User: An arginine flanked by other arginines marks this site on a PepSY domain-containing protein from Actinomycetes. How does the starting nanobody meet it?

Target: MSPKRGDRAAPPPGPDEWDIRFANGEAAKGWEQLGAQAAGKTRAAWHLMRTDPAPAARTERHHRLKGELARGEHRGETMDRWQIEVTAGGRVWYLLDVERRTVWIDRASTGHPKATDR

Starting binder: EVQLVESGGGLVQPGGSLRLSCAASGGKSSSYYYGWFRQAPGKEREFVAAINTVVGSTAYADSVKGRFTISADNSKNTAYLQMNSLKPEDTAVYYCAKENISGDMDWGQGTLVTVSS

Predicted complex (target, then binder):
């Protein structure tokens, strides 16, 4: 996906950082919704993906997915899928592209539309 | 399914050192996650150390920080646990674990470490 006029600009990754991209348009929309609802926590999740996307210290909030969700496909390549919980119920799923040192966000969701509607 | 063979356990005096090895073969793994766990008599299995070799990330239980070091050699499909300044409370069966393509853990048979005078 090429940048368009009006898009936020992101710096290139440093030597010890991973690039962060969207695998699809729905992930991009969900990410913007998370940022609008919980900017600080969404920024913290972005930083984790940038610097430590596959931590050895796994938690309920940041871990690899299991079973049929454990791997996903992007542009014909199969990769590990990870999750970061951003808010209560809000989460980001991403594919870890080791070869390109890229995080592909393939889903981002607020998770609780009824709770936020109250 | 990944086969894991642990080695390096034994009897050592307090203050001594041991190096455990965990050789992985068979099956395929989508992540390079190795973990070491231990189980002392009458206790539950507990986490000791882990490494994700893709990003170079490591993690340690508080009880072993500064004394134990996990490492891996991907060319040999082997993980290591260097255990220094051993104490009697480190006595346990040590298990290697490796994550498989489904995100589940495969386990080795365990190797006994006894720290005693």
């Amino acid at each position: 996906m090429s940048p368009k006029r009006g898009d936020r600009a992101a710096p290139p990754p440093g030597p010890d950082e991973w690039d962060i991209r969207f695998a699809n348009g729905e992930a991009a929309k969900g990410w913007e919704q998370l940022g609008a609802q919980a900017a600080g926590k969404t920024r913290a999740a972005w930083h984790l993906m940038r610097t430590d996307p596959a931590p050895a210290a796994r938690t309920e909030r940041h871990h690899r997915l299991k079973g049929e969700l454990a791997r996903g496909e992007h542009r014909g390549e199969t990769m590990d899928r990870w999750q970061i919980e951003v808010t209560a119920g809000g989460r980001v799923w991403y594919l870890l592209d080791v070869e390109r040192r890229t995080v592909w966000i393939d889903r981002a969701s607020t998770g609780h539309p009824k709770a936020t509607d109250r | 399914e990944v086969q894991l063979v642990e080695s390096g356990g034994g009897l050592v005096q307090p203050g001594g050192s041991l190096r455990l090895s965990c050789a992985a073969s068979g099956g395929k793994s989508s992540s390079y996650y190795y973990g070491w766990f231990r189980q002392a008599p009458g206790k539950e299995r507990e986490f000791v150390a882990a490494i994700n070799t893709v990003v170079g990330s490591t993690a340690y239980a508080d009880s072993v920080k500064g004394r134990f070091t996990i490492s891996a050699d991907n060319s040999k499909n082997t993980a290591y646990l260097q255990m220094n300044s051993l104490k009697p409370e480190d006595t346990a069966v040590y298990y290697c674990a490796k994550e498989n393509i489904s995100g589940d853990m495969d386990w080795g048979q365990g190797t006994l470490v006894t720290v005693s005078s």

Advisor: All structures and binding outcomes here are computational estimates, and none has been measured. With each chain numbered sequentially, rather than by an antibody scheme, that residue is target Arg64. The binder's CDR3 reaches it through backbone hydrogen bonds and Glu99, which also pairs with target Arg58. CDR2 lies along the target's Ala54 to Ala57 loop.

User: Each round mutates the best binder so far, the parent sequence. What are S31Y, Y33E, A50L and I101D likely to do to binding?

Advisor: Likely diminish it greatly. In the parent, Tyr33 rests against target Ala56 and Arg58, and Ile101 against target Arg71. Acids may sacrifice that packing despite their complementary charge, but the variant has no reliable pose to check.

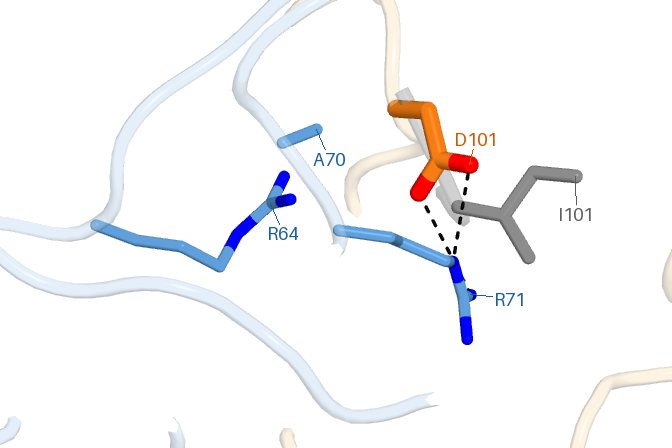
I101D is shown with the old side chain gray, the new one orange, and target Arg64, Ala70 and Arg71 blue. Here and below, any dashes link polar atoms that lie close in one sampled model; only those that persist from model to model count as bonds in the text.

User: Do S30F, S31A, I101F and G103N reduce binding?

Advisor: Yes, predicted binding drops sharply, and the binder cannot be placed confidently. Phenylalanine cannot reproduce Ser30's hydrogen bonds to target Arg64 and Asp80, though any of these mutations could be responsible.

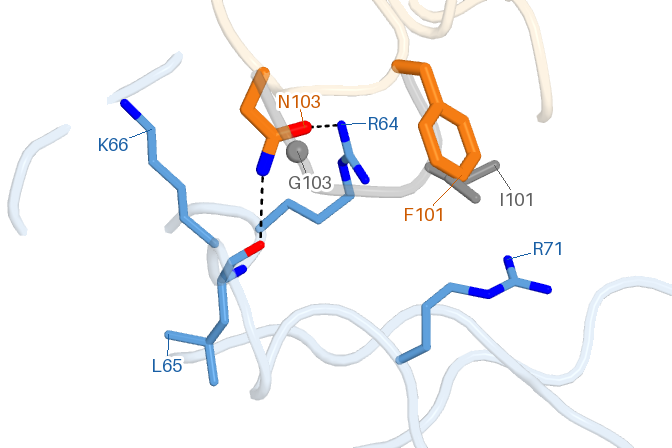
G103N and I101F appear with target Arg64, Leu65, Lys66 and Arg71.

User: What happens to affinity when Y33Q and S102R are introduced?

Advisor: Predicted affinity rises, making this the parent sequence. In CDR1, Gln33 keeps tyrosine's packing while its amide adds hydrogen bonds to target Arg58 and the Ala56 backbone. In CDR3, Arg102 keeps serine's backbone bond to target Gly67 and also leans against it. Either mutation could supply the gain.

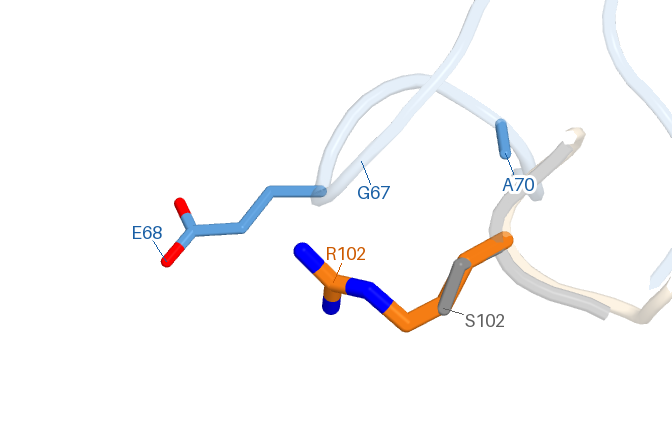
S102R appears with target Gly67, Glu68 and Ala70.

User: Does S57Y gain or lose affinity compared with that parent?

Advisor: It loses a great deal in the prediction. Ser57 in CDR2 fits against target Pro55 and Ala56, hydrogen-bonding to the latter's backbone. Tyrosine only grazes the target, and binder Gln33 loses its own bond to that backbone, suggesting the ring is too bulky here.

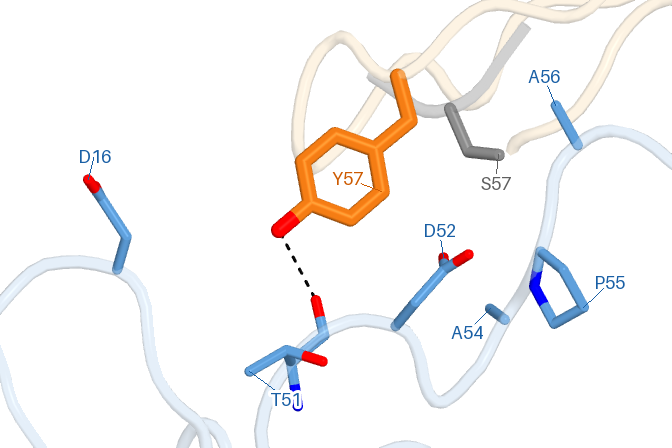
S57Y appears with target Asp52, Ala54, Pro55 and Ala56.

User: What's V55T likely to do to binding?

Advisor: Likely nothing much, so the parent stays. Threonine, similar in shape to valine, keeps this CDR2 position against target Trp18 and adds a hydrogen bond to the target's Ala54 backbone. Binder Asn52 loses contact with target Ala56, perhaps offsetting that.

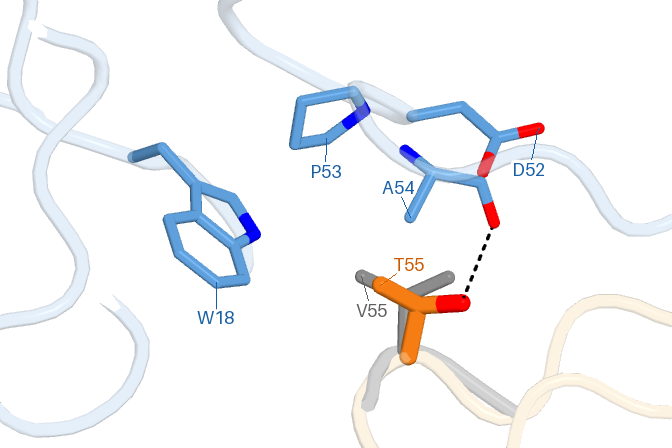
V55T appears with target Trp18, Asp52, Pro53 and Ala54.

User: Do Q33P and N100D reduce binding?

Advisor: Yes, modelled binding is far weaker. Proline still touches target Ala56 but lacks glutamine's hydrogen bonds, a plausible cause. Binder Asp100 retains the backbone bond to target Arg64, yet nearby Arg102 loses its bond to target Gly67, so both mutations may contribute.

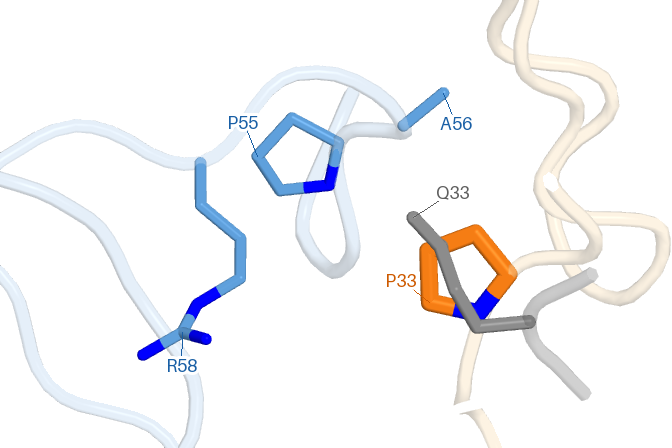
Q33P appears with target Pro55, Ala56 and Arg58.

User: What happens to affinity with K28S, S30N, S31T and V55T?

Advisor: Computed affinity rises, and all four carry forward. Binder Thr55 trades valine's contact with target Trp18 for packing and a hydrogen bond at target Ala54. In CDR1, Asn30 now bonds target Arg71 through its backbone, while positions 28 and 31 remain peripheral. V55T alone is neutral, so the gain seems to need the CDR1 changes.

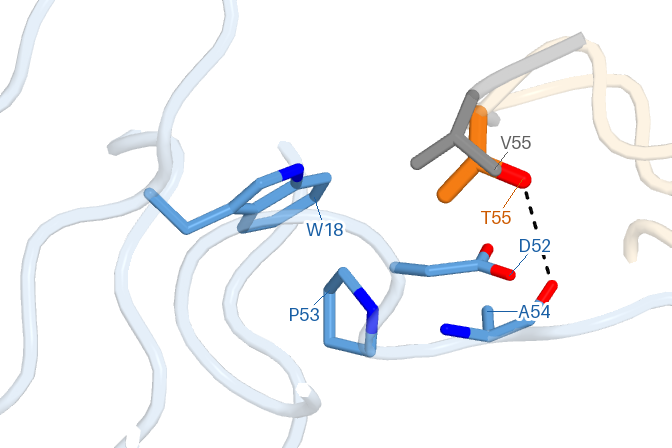
V55T is drawn beside target Trp18, Asp52, Pro53 and Ala54.

User: Does a variant with Y32D, T55Y, I101T and G103H gain or lose affinity?

Advisor: It is predicted to lose heavily, with no dependable pose. The binder gives up side chains that meet target Val98 (Tyr32), Ala54 (Thr55) and Arg71 (Ile101), so the damage may be spread across the interface.

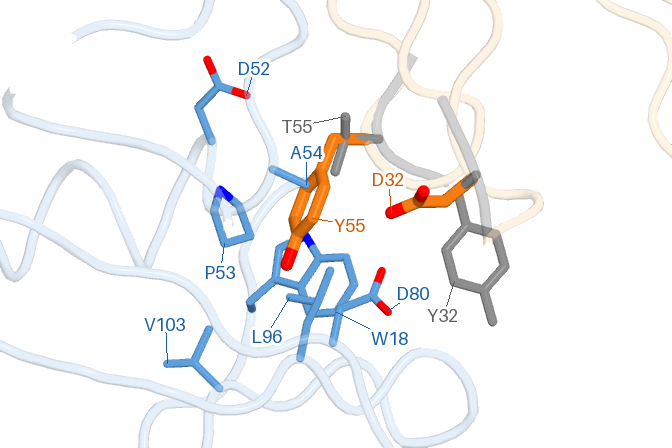
T55Y and Y32D are overlaid on the earlier pose, near target Trp18, Ala54, Asp80 and Leu96.

User: What are N30V and A59R likely to do to binding?

Advisor: Likely weaken it severely. In the parent, Asn30 bonds target Arg71 and Ala59 nestles against target Ala56 and Ala57. The variant docks differently, with Val30 against target Gly35 and Ala39. A long, charged arginine may not fit where alanine sits.

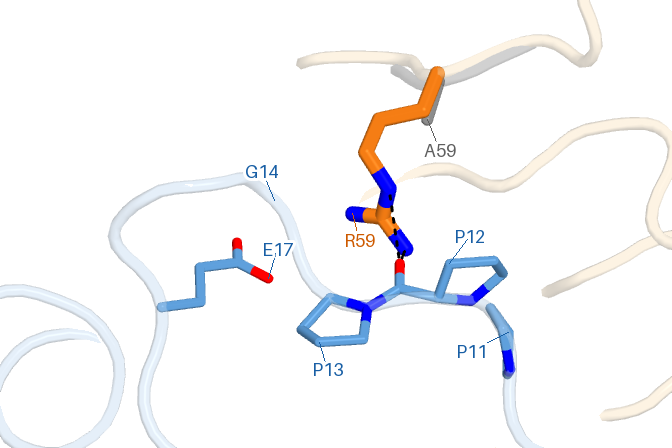
A59R appears near target Pro11, Pro12 and Pro13, with the old binder overlaid on the new pose.

User: Do N30D, Y32R, A50R and T55P reduce binding?

Advisor: Yes, greatly in the prediction, and no convincing complex emerges. Proline lacks Thr55's hydroxyl for bonding to target Ala54, and added arginines may be unwelcome at an arginine-rich site. Their effects cannot be separated.

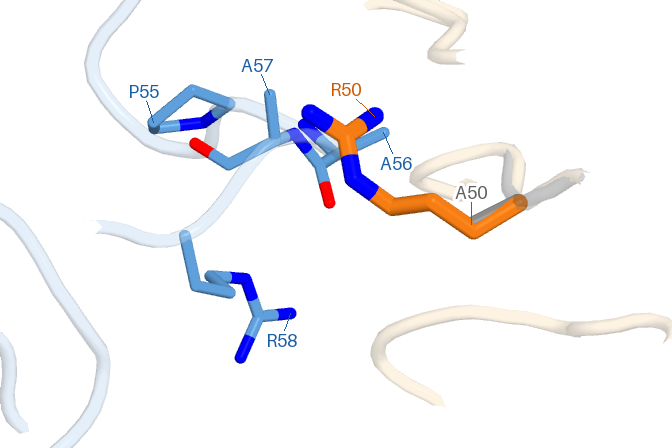
A50R is overlaid on the earlier pose, near target Pro55, Ala56, Ala57 and Arg58.

User: What happens to affinity with N30H, S57D, E99D and G103L?

Advisor: Expected affinity falls steeply, leaving the pose uncertain. Aspartate keeps binder Glu99's charge but may be too short to bridge target Arg58 and Arg64. The other mutations could matter just as much.

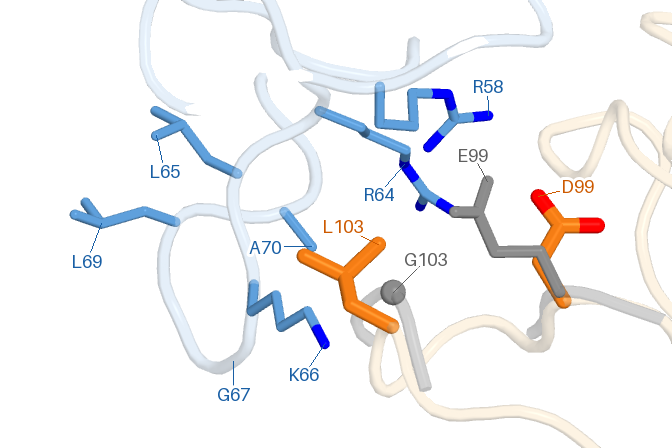
G103L and E99D are overlaid on the earlier pose, near target Arg58, Arg64 and Lys66.

User: Does combining N30S, Y32R, S57D and A59L gain or lose affinity?

Advisor: It loses much of its predicted affinity and has no trustworthy placement. Binder Ser57 and Ala59 lie close against the target loop around Ala56, where charge or bulk may fit poorly. Tyr32's nonpolar contact with target Val98 is also at risk.

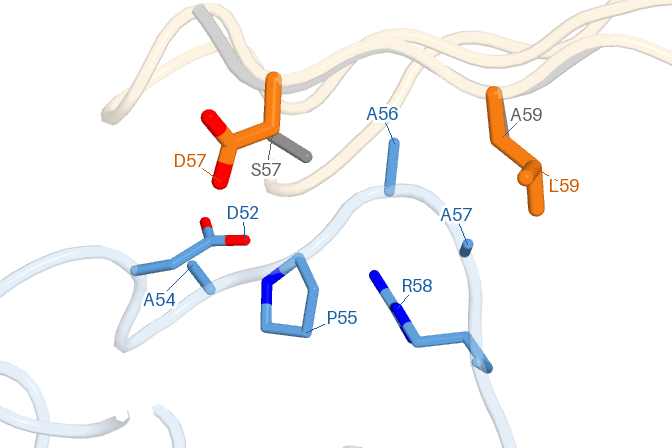
S57D and A59L are overlaid on the earlier pose, near target Asp52, Pro55, Ala56 and Ala57.

User: What's V54G likely to do to binding?

Advisor: Likely enhance it, and this becomes the parent sequence. Glycine gives up most of valine's contact with target Trp18 and Val98, and binder Asn30 loses its bond to target Arg71, while binder Gln33 regains packing against target Arg58. These contacts don't readily explain the gain; glycine may let CDR2 settle more comfortably.

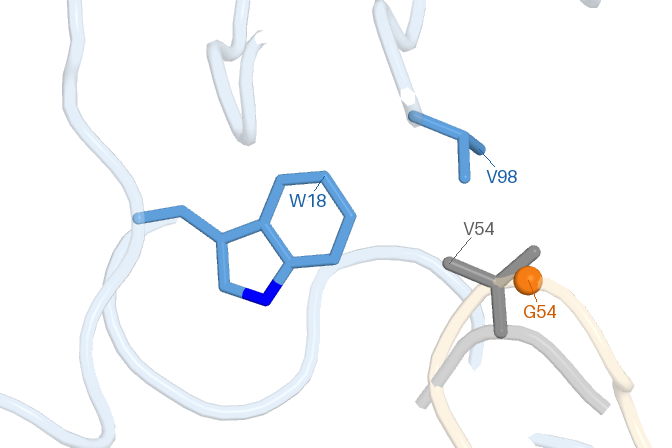
V54G appears with target Trp18 and Val98.

User: Does M105L reduce binding?

Advisor: No, predicted binding holds, and the parent is kept. Neither side chain at this CDR3 position makes lasting contact with the target.

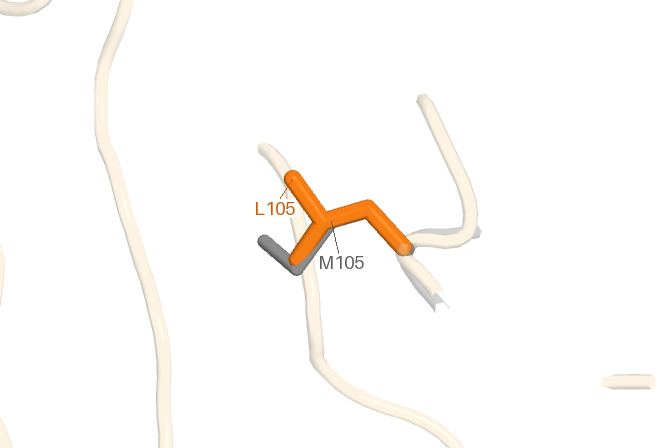
M105L appears with no target residue close enough to draw.

User: What happens to affinity when G103M is introduced?

Advisor: Modelled affinity falls sharply. Glycine only brushes the target, whereas methionine presses against target Arg64 and Lys66. Meanwhile, binder Gln33 loses its hold on target Arg58, and binder Glu99 its packing against target Arg64. The added bulk seems to displace more useful interactions.

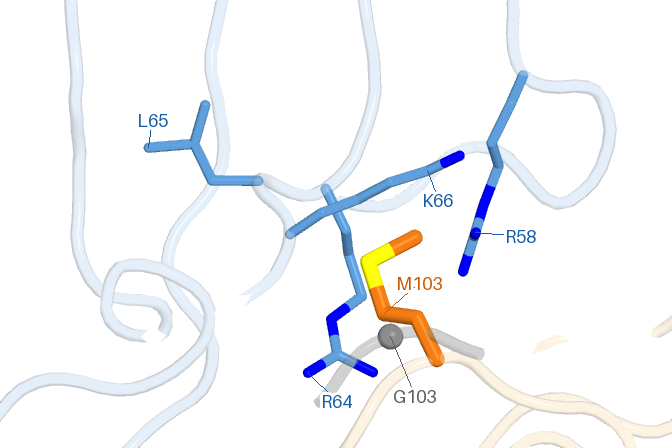
G103M appears with target Arg58, Arg64, Leu65 and Lys66.

User: Does the variant with Y32F, S57E, I101V and G103H gain or lose affinity?

Advisor: It suffers a large predicted loss, with no clear docking position. Y32F and I101V are conservative, so suspicion falls on enlarging binder Ser57, beside target Ala56, and Gly103, beside target Arg64. That fits the single mutations at those positions, though this round isolates neither.

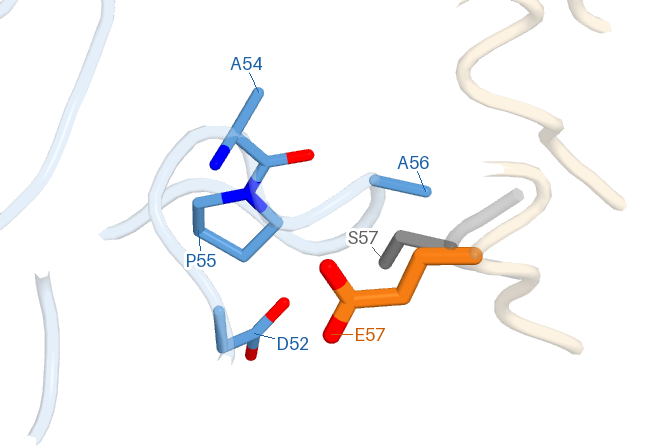
S57E is overlaid on the earlier pose, near target Asp52, Ala54, Pro55 and Ala56.

User: What are G54K and T58I likely to do to binding?

Advisor: Likely diminish it greatly. Binder Lys54 reaches target Val98 while binder Tyr32 loses that contact, and Thr55 no longer rests against target Ala54. Position 58 only skims the target either way, so lysine crowding its neighbors is a plausible but unproven cause.

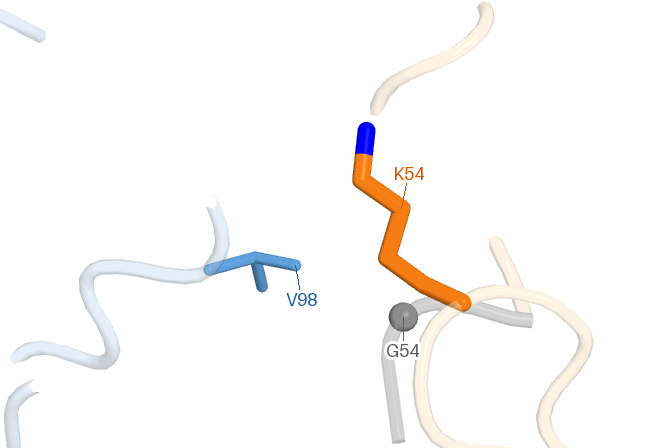
G54K appears with target Val98.

User: Does R102K reduce binding?

Advisor: No, computed binding is about the same, so the parent stays. Lysine loses arginine's packing against target Gly67 but preserves the bond between their backbones, suggesting that the packing matters little.

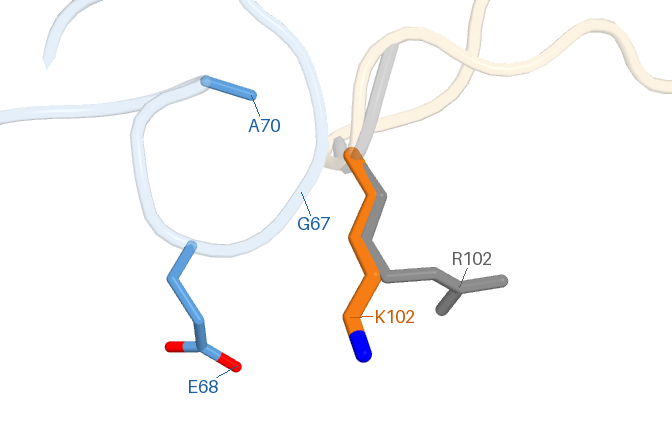
R102K appears with target Gly67, Glu68 and Ala70.

User: Which design is best overall?

Advisor: The one from the V54G round, which also carries K28S, S30N, S31T, Y33Q, V55T and S102R. It is predicted to bind far better than the starting nanobody, with a confidently modelled interface.

Final binder: EVQLVESGGGLVQPGGSLRLSCAASGGSSNTYQYGWFRQAPGKEREFVAAINTGTGSTAYADSVKGRFTISADNSKNTAYLQMNSLKPEDTAVYYCAKENIRGDMDWGQGTLVTVSS

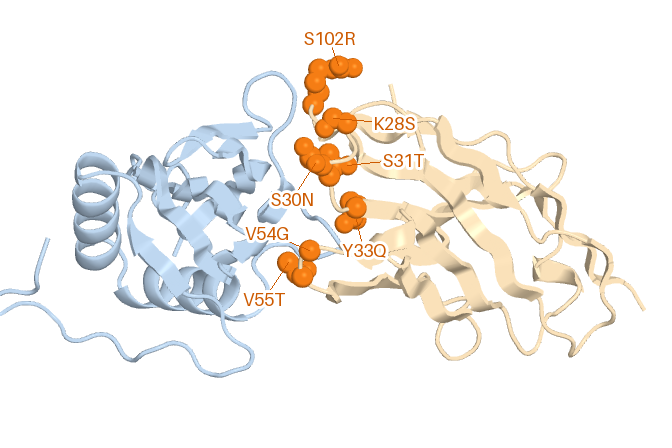
The final complex shows the target in pale blue and the binder in pale orange, with side chains that differ from the start as orange spheres.

User: What does this target want from a binder?

Advisor: The predictions favor polar partners for its arginines and exposed backbone. Binder Glu99 forms salt bridges with target Arg58 and Arg64, while Gln33 offers an amide to target Arg58 and Ala56. The binder's backbone at 100 to 102 bonds to target Arg64 and Gly67, with arginine or lysine serving at 102. Nonpolar contact comes from binder Tyr32 on target Val98 and binder Ile101 on target Arg71, although neither is tested alone.

Along the target's Ala54 to Ala57 loop, the predictions favor small binder residues: threonine or valine at 55, serine at 57 and alanine at 59. They also favor glycine at binder positions 54 and 103. The clearest thing to avoid is bulk at 57 or 103, even when it adds contacts. Combined mutations warn more tentatively against proline or glutamate at 33, lysine at 54, large residues at 59 and a shorter acid at 99.